Scientist: The target is a bacterial multi-ubiquitin domain-containing protein, or possibly one domain of it, and the binder is a nanobody.

The target's sequence is MKQHNDDKCKPNQNVKVLLNGDKVKIKSGTYIVSDLKASLGTPSDYELEIVKDGELIPLSDNDEITICGKEVFISHVKCGGSS

The starting nanobody is EVQLVESGGGLVQTGGSLRLSCTASGSLSSFIYMGWYRQVPGTQYELVAGITIRGGTSYEDSVKGRFTISRDNAKNTLYLQMNSLKPEDTGMYYCAGYLRVSKEFSWGQGTQVTVSS

Predicted structure:
């Protein structure tokens, strides 16, 4: 069964999302992630993650994502990790 | 339900330091993200510093280089080390975190930080 993609929410509406727990107003619609970072007001060199089912899912700058409102985003400095 | 309790606020002179503590009633692993937020009355909360469960950090531009967020998992405590304090850092500081299971933010009661000239 194919998963229905929810990219059909009404575009160009004023919606609210969370960035690091702060409410941010943006327009609904489809974004390239690098543009989404600018719209959210997070630095371009930070990692942006979306919360899905209680887990952090990293978003690559070249990915597309559709914003419908109420999304929860976490941004942070890109960590080089232990390796 | 995991409760958060802040401490360490107070009155300090410009250039001084404070360390805020936020003790959780349970394991910090219950939170996928935790942060310190501040509010000047009549405005919305703003993130000061945050840390993910994997250690990724973020800081408001005005505090970079002066504030450091850290956690001690053994003590279930989140810290905010605040150095080189300025009067504009004055505000009510809240600890908050996104609970993995509940899928919502949980907030503490706040601790007042006042920086005098």
């Amino acid at each position: 069964m194919k998963q229905h993609n929810d990219d059909k929410c009404k575009p160009n509406q004023n919606v609210k999302v969370l960035l690091n727990g702060d409410k941010v107003k943006i327009k609904s619609g489809t974004y390239i992630v690098s543009d989404l970072k600018a719209s959210l007001g997070t630095p371009s060199d930070y990692e942006l993650e979306i919360v899905k089912d209680g887990e952090l899912i990293p978003l690559s700058d070249n990915d597309e994502i559709t914003i419908c409102g109420k999304e929860v985003f976490i941004s942070h400095v890109k960590c080089g990790g232990s390796s | 339900e995991v409760q958060l309790v802040e401490s360490g606020g107070g009155l300090v002179q410009t250039g001084g330091s404070l360390r805020l503590s936020c003790t959780a009633s349970g394991s910090l692993s219950s939170f996928i993200y935790m942060g310190w937020y501040r509010q000047v009355p009549g405005t919305q909360y703003e993130l000061v510093a945050g840390i993910t469960i994997r250690g990724g950090t973020s800081y408001e531009d005005s505090v970079k280089g002066r504030f450091t967020i850290s956690r001690d998992n053994a003590k279930n405590t989140l810290y905010l080390q605040m150095n080189s304090l300025k009067p504009e850092d004055t505000g009510m500081y809240y600890c908050a975190g996104y609970l993995r299971v509940s899928k919502e933010f949980s907030w503490g009661q706040g601790t007042q930080v006042t920086v005098s000239s």

What does the site look like?

Colleague: It is mostly strands, carrying the target's Leu18, Asp22, Val51, Glu55, Leu56, Val72, Ile74, Ser75 and His76. Loops add Asn20, Gly21, Tyr46, Gly54 and Val77. Numbering runs sequentially along each chain, rather than by an antibody scheme. All the structures and outcomes are computed, so experiments could tell a different story.

Scientist: What happens with tyrosine in place of Phe105, in the nanobody's CDR3?

Colleague: Computed binding goes down sharply. Phe105 rests against the target's Leu18 and Gly21, whereas the mutant has no reliable docked position. Tyrosine adds only a hydroxyl, so I infer that this spot has little room or tolerance for a polar tip. The starting design remains the current lead.

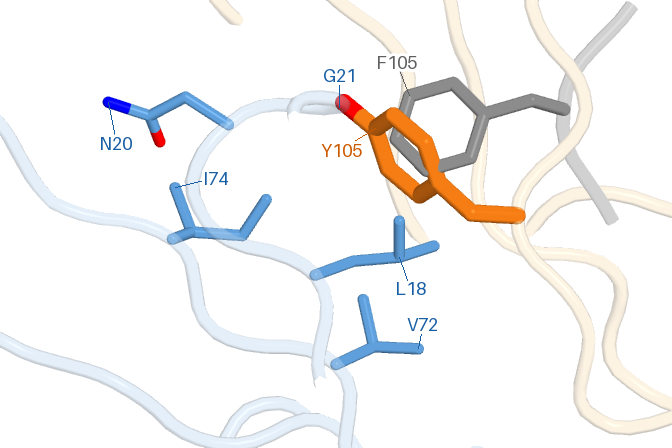
Tyrosine in place of Phe105 near the target's Leu18, Asn20, Gly21, Val72 and Ile74, with the old side chain gray, the new one orange and target residues blue. In every panel, a dashed line is a polar contact in that particular model; the description keeps to bonds found in a majority of the models.

Scientist: And leucine in place of Ile32, in CDR1?

Colleague: The modelled interface improves, and this mutant becomes the current lead. Isoleucine lies against the target's Val51, Gly54 and Leu56, and leucine keeps those contacts while also reaching Glu55. It branches farther from the backbone, which may suit this surface better. The gain comes even though the nanobody's Arg100 loses its salt bridge to the target's Glu55, and its Lys103 loses both packing and a salt bridge with Asp53. Those charge pairs appear dispensable.

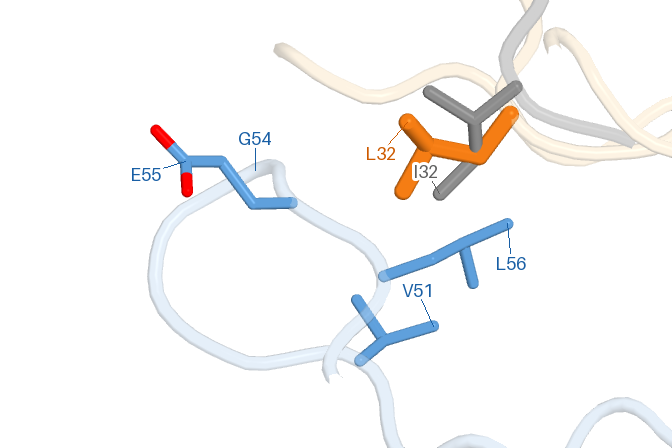
Leucine in place of Ile32, with the target's Val51, Gly54, Glu55 and Leu56.

Scientist: How does glutamine do in place of Phe105?

Colleague: It underperforms badly in silico. The ring that covers the target's Leu18 and Gly21 gives way to a flexible amide, and the complex can no longer be placed with confidence. As with tyrosine, a polar group seems a poor match for this patch.

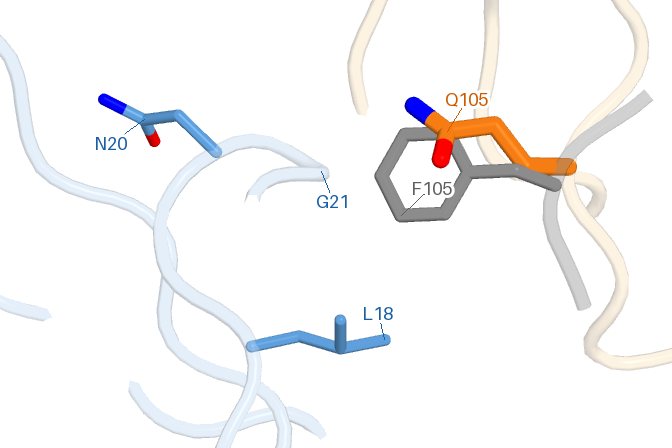
Glutamine in place of Phe105, with the target's Leu18, Asn20 and Gly21.

Scientist: What about alanine in place of Thr57, in CDR2?

Colleague: Computed binding goes down. Thr57 makes a backbone-to-backbone hydrogen bond with the target's Val77, while alanine only grazes His76 and Val77. Alanine has the same backbone groups, so the effect is presumably indirect. Threonine favors an extended backbone and may help hold this stretch in position.

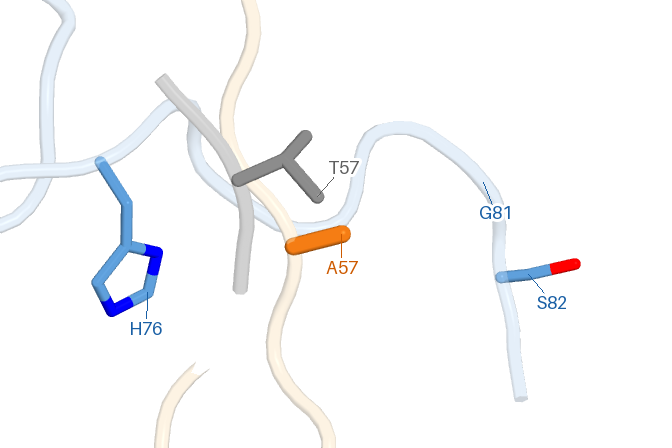
Alanine in place of Thr57, with the target's His76, Gly81 and Ser82.

Scientist: Suppose the nanobody has tryptophan in place of Tyr59, also in CDR2.

Colleague: That mutant outperforms the current lead in silico and takes over from it. Tyrosine makes only glancing contact with the target's Tyr46, but with tryptophan the backbone at position 59 forms a hydrogen bond to that residue. The larger ring may settle the local backbone into a better position, since the new bond does not involve the ring itself.

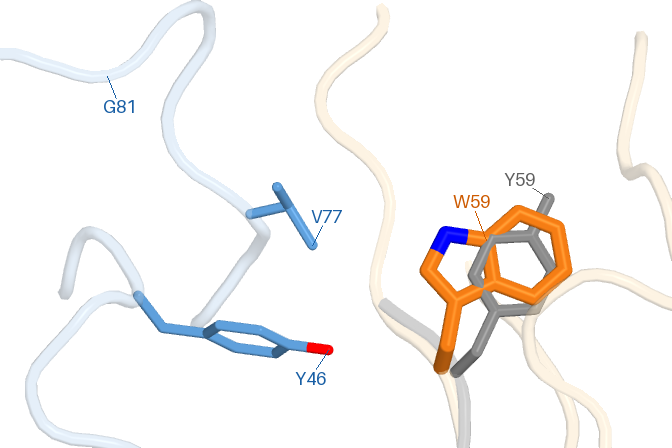
Tryptophan in place of Tyr59, with the target's Tyr46, Val77 and Gly81.

Scientist: Next door, what does threonine do in place of Ser58?

Colleague: The modelled interface deteriorates severely. Serine hydrogen-bonds to the backbone of the target's Ser75, whereas threonine loses that bond and leans on His76. It still has a hydroxyl, so the likely difficulty is fitting its extra methyl group into a closely matched spot.

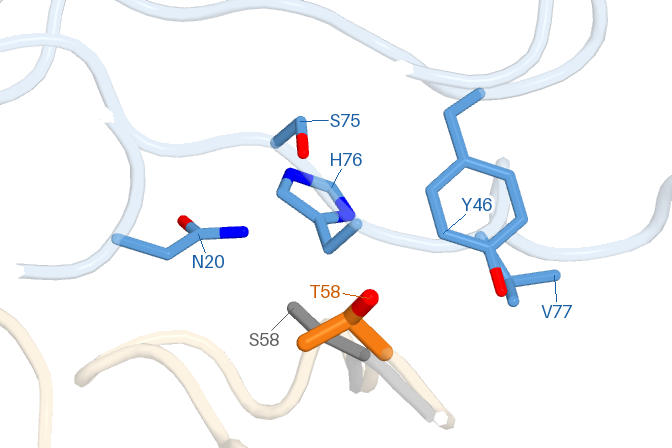
Threonine in place of Ser58, with the target's Asn20, Tyr46, Ser75, His76 and Val77.

Scientist: And aspartate in place of Ser58?

Colleague: There is a large drop in computed binding. Aspartate hydrogen-bonds to the target's Asn20 and Tyr46 and sits against Tyr46. However, the bond to Ser75 is gone, as is the backbone bond from the nanobody's Trp59 to Tyr46. The larger, charged group seems to find new partners at the expense of a better arrangement.

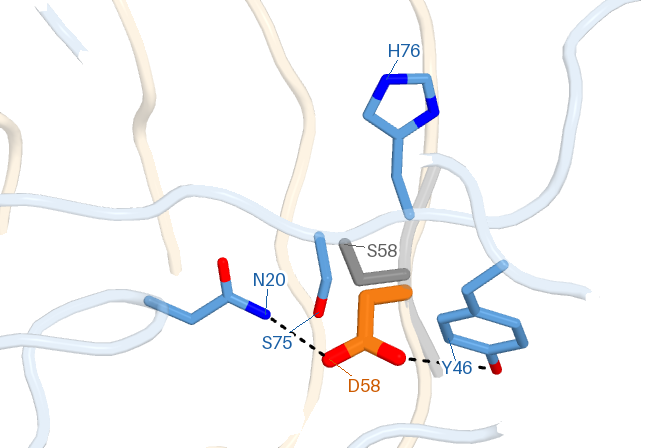
Aspartate in place of Ser58, with the target's Asn20, Tyr46, Ser75 and His76.

Scientist: What comes of leucine in place of the nanobody's Gly56, in CDR2?

Colleague: Computed binding goes up. Glycine has no side chain and hardly meets the target's His76, while leucine nestles against it. A nonpolar side chain can bury part of a histidine ring, which plausibly accounts for the gain. The current lead now carries Leu32, Leu56 and Trp59.

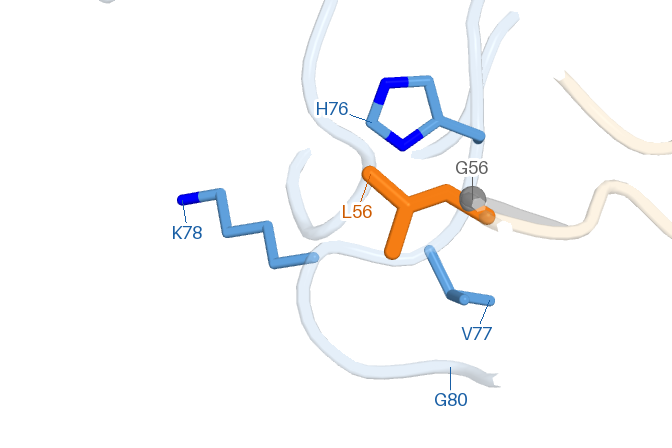
Leucine in place of Gly56, with the target's His76, Val77, Lys78 and Gly80.

Scientist: How does asparagine fare in place of Ser58?

Colleague: It falls far short of the current lead in silico. Asparagine keeps the hydrogen bond to the backbone of the target's Ser75, adds one to Asn20 and contacts His76. The nanobody's Arg54 also forms a salt bridge with the target's Glu49, but its Trp59 loses the bond to Tyr46. Keeping the Ser75 bond is evidently not enough, and I suspect serine's small size matters too.

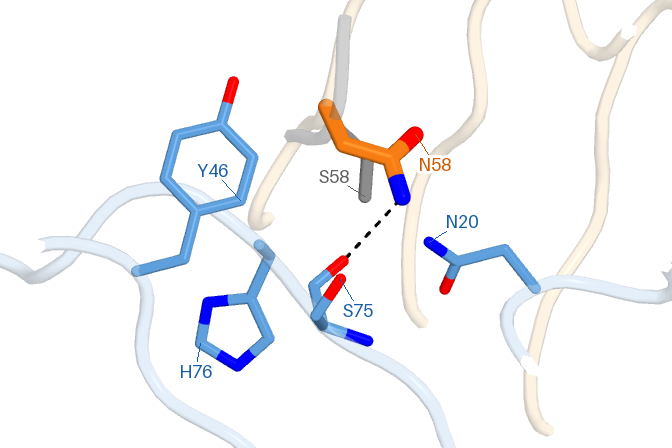
Asparagine in place of Ser58, with the target's Asn20, Tyr46, Ser75 and His76.

Scientist: Over in CDR3, what about aspartate in place of Tyr98?

Colleague: The modelled interface deteriorates drastically. Tyr98 lies across the target's Val51 and Val72, and with aspartate no dependable binding arrangement emerges. A short, charged side chain probably cannot cover these valines, and burying its charge beside them would be costly.

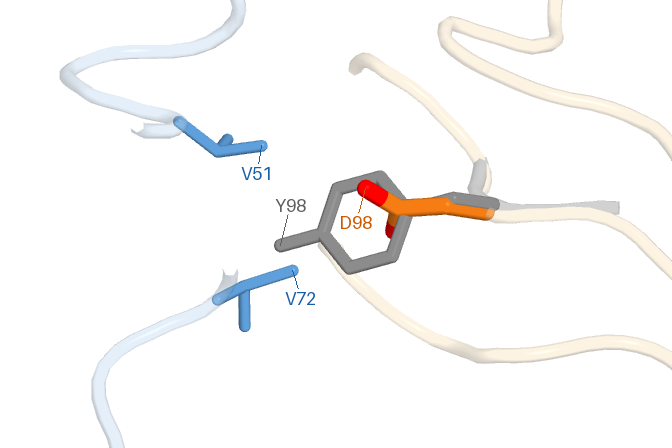
Aspartate in place of Tyr98, laid onto the earlier design's pose, with the target's Val51 and Val72.

Scientist: What is the result with tryptophan in place of Ser58?

Colleague: Computed binding plunges. Serine's small hydroxyl, bonded to the backbone of the target's Ser75, is replaced by a bulky double ring, and the nanobody's placement becomes uncertain. That fits the idea of limited room at position 58.

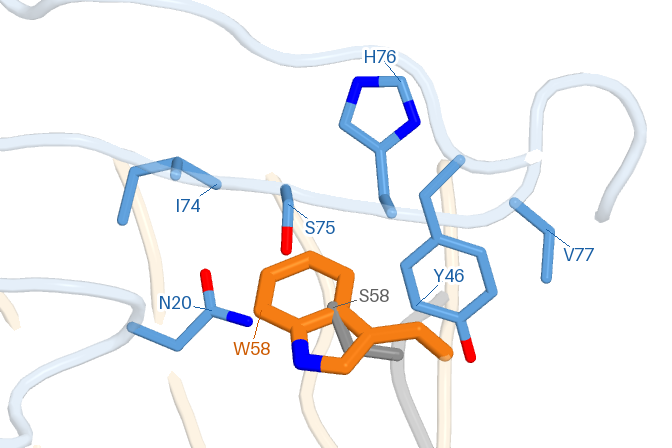
Tryptophan in place of Ser58, laid onto the earlier design's pose, with the target's Asn20, Tyr46, Ile74, Ser75, His76 and Val77.

Scientist: And leucine in place of Thr57?

Colleague: This mutant underperforms in silico. Its backbone hydrogen bond with the target's Val77 survives, so the contacts don't explain the decline. Alanine and leucine both lack threonine's hydroxyl and its branch next to the backbone, and either feature could matter.

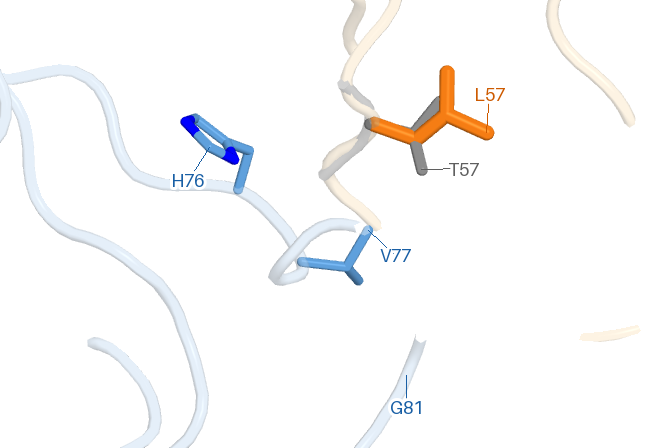
Leucine in place of Thr57, with the target's His76, Val77 and Gly81.

Scientist: What does valine do in place of the nanobody's Leu56?

Colleague: The modelled interface deteriorates greatly. Valine still touches the target's His76, but the nanobody's Thr57 and Ser58 lose their hydrogen bonds to the backbone of Val77 and Ser75. New contacts fail to compensate: the nanobody's Tyr37 presses on Asn20, its Ser58 on His76, and its Arg54 pairs with Glu49. Valine is shorter and branches closer to the backbone, which may pull this stretch of CDR2 out of alignment.

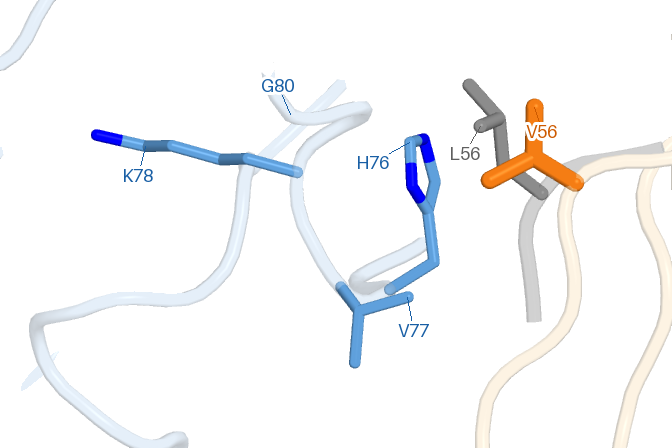
Valine in place of the nanobody's Leu56, with the target's His76, Val77, Lys78 and Gly80.

Scientist: How about glycine in place of Phe105?

Colleague: Computed binding goes down steeply. Glycine removes the ring that covers the target's Leu18 and Gly21, and no trustworthy complex is predicted. Together with tyrosine and glutamine, this suggests that the position needs nonpolar bulk of about phenylalanine's shape.

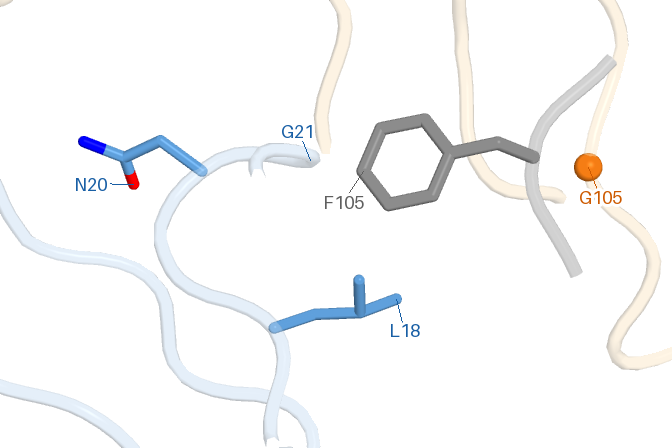
Glycine in place of Phe105, laid onto the earlier design's pose, with the target's Leu18, Asn20 and Gly21.

Scientist: What happens with asparagine in place of Tyr98?

Colleague: It underperforms by a wide margin in silico. Where tyrosine spans the target's Val51 and Val72, asparagine leaves the docking unresolved. It is neutral, so charge alone is unlikely to explain the aspartate result. Both lack the broad aromatic surface.

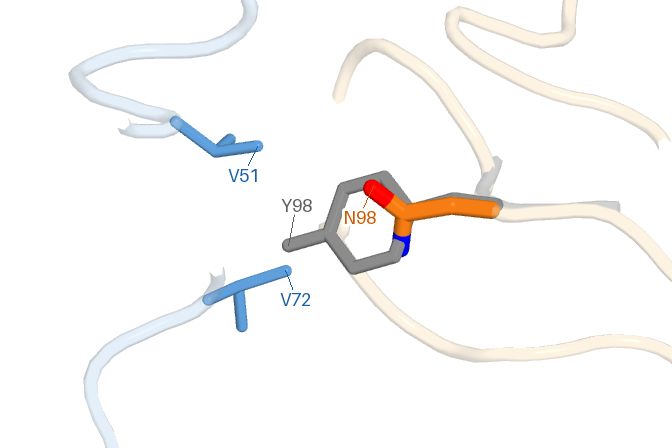
Asparagine in place of Tyr98, laid onto the earlier design's pose, with the target's Val51 and Val72.

Scientist: And proline in place of Tyr98?

Colleague: The modelled interface deteriorates heavily, with no well-defined position for the nanobody. Proline is largely nonpolar, but probably too compact to replace tyrosine against the target's Val51 and Val72. It also restricts the backbone and removes an amide hydrogen, which could distort the base of CDR3.

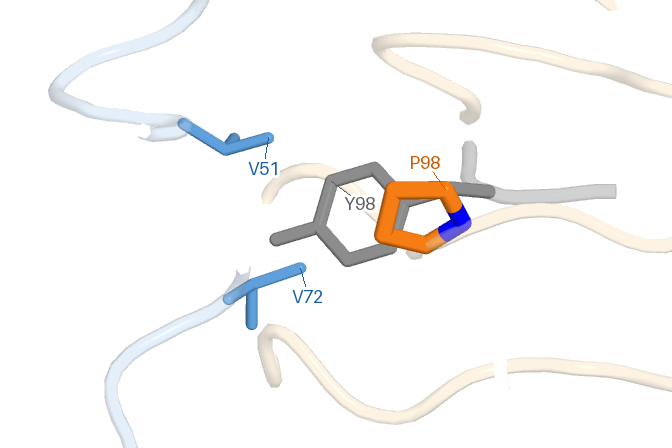
Proline in place of Tyr98, with the target's Val51 and Val72.

Scientist: In CDR2, what does isoleucine do in place of Thr52?

Colleague: Computed binding goes down a long way. Threonine fits against the target's Leu56 and His76, while the mutant has no convincing bound arrangement. Isoleucine keeps the branching but is larger and has no hydroxyl. Crowding or the loss of that polar group could be responsible, and this substitution cannot separate the two.

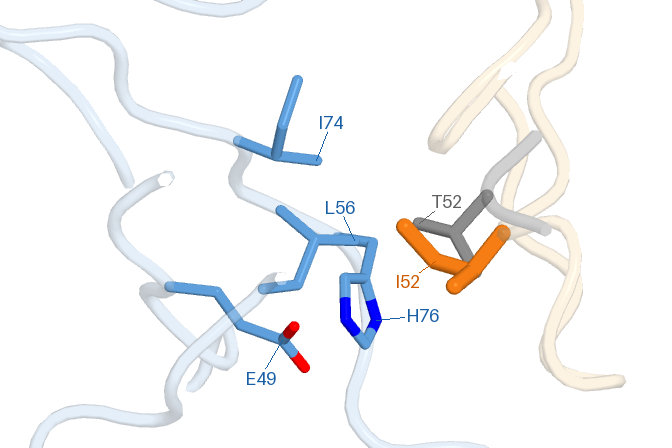
Isoleucine in place of Thr52, with the target's Glu49, Leu56, Ile74 and His76.

Scientist: What about histidine in place of Ile51, beside it?

Colleague: That substitution underperforms severely in silico. Neither residue keeps a steady contact with the target, and the nanobody's Arg54 even gains a salt bridge to the target's Glu49, so the contacts offer no explanation. This position usually faces into an antibody domain, and a polar ring there might disturb the support for CDR2.

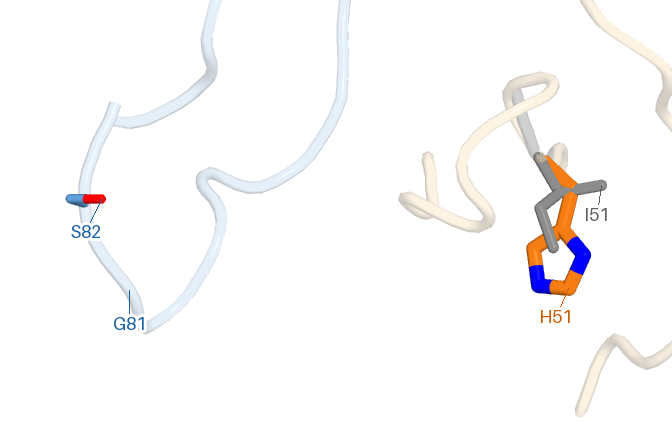
Histidine in place of Ile51, with the target's Gly81 and Ser82.

Scientist: Which design comes out best overall?

Colleague: The one with leucine in place of Ile32, leucine in place of Gly56 and tryptophan in place of Tyr59. It far outperforms the starting nanobody in silico, and its interface is predicted with confidence.

Its sequence is EVQLVESGGGLVQTGGSLRLSCTASGSLSSFLYMGWYRQVPGTQYELVAGITIRGLTSWEDSVKGRFTISRDNAKNTLYLQMNSLKPEDTGMYYCAGYLRVSKEFSWGQGTQVTVSS

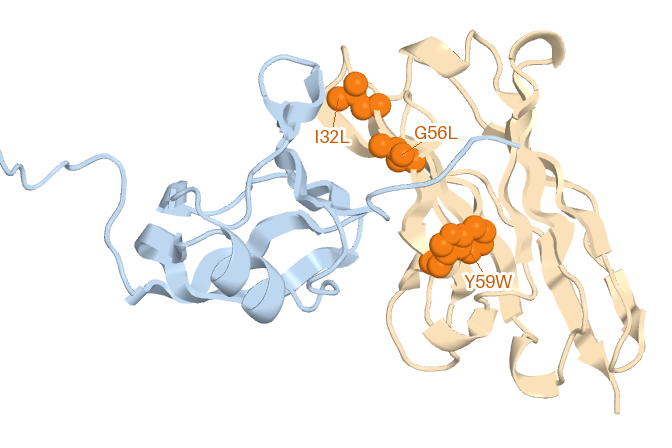
The whole final complex, with the target pale blue, the nanobody pale orange and the side chains that differ from the start as orange spheres.

Scientist: So what does this target want from a binder?

Colleague: The predictions favor well-fitted cover for its nonpolar strand residues. The nanobody supplies Phe105 over the target's Leu18 and Gly21, Tyr98 over Val51 and Val72, and Leu32 along Val51, Gly54, Glu55 and Leu56. Its Tyr33 and the framework residues Tyr37 and Leu47 also gather around the target's Asn20, though no substitution tests them.

They also favor a precisely aligned CDR2. The nanobody's Thr52 and Leu56 rest against the target's His76, and its Thr57 pairs backbones with Val77. Its small Ser58 bonds to the backbone of Ser75, and its Trp59 offers a backbone bond to Tyr46.

They argue against giving up the aromatic ring at nanobody position 98 or 105, adding a hydroxyl at 105, or enlarging 52 or 58. Valine at 56, alanine or leucine at 57 and histidine at 51 are also disfavored. The final design has no salt bridge to the target, and extra polar contacts do not rescue the mutants that gain them, so the predictions put shape and backbone alignment first.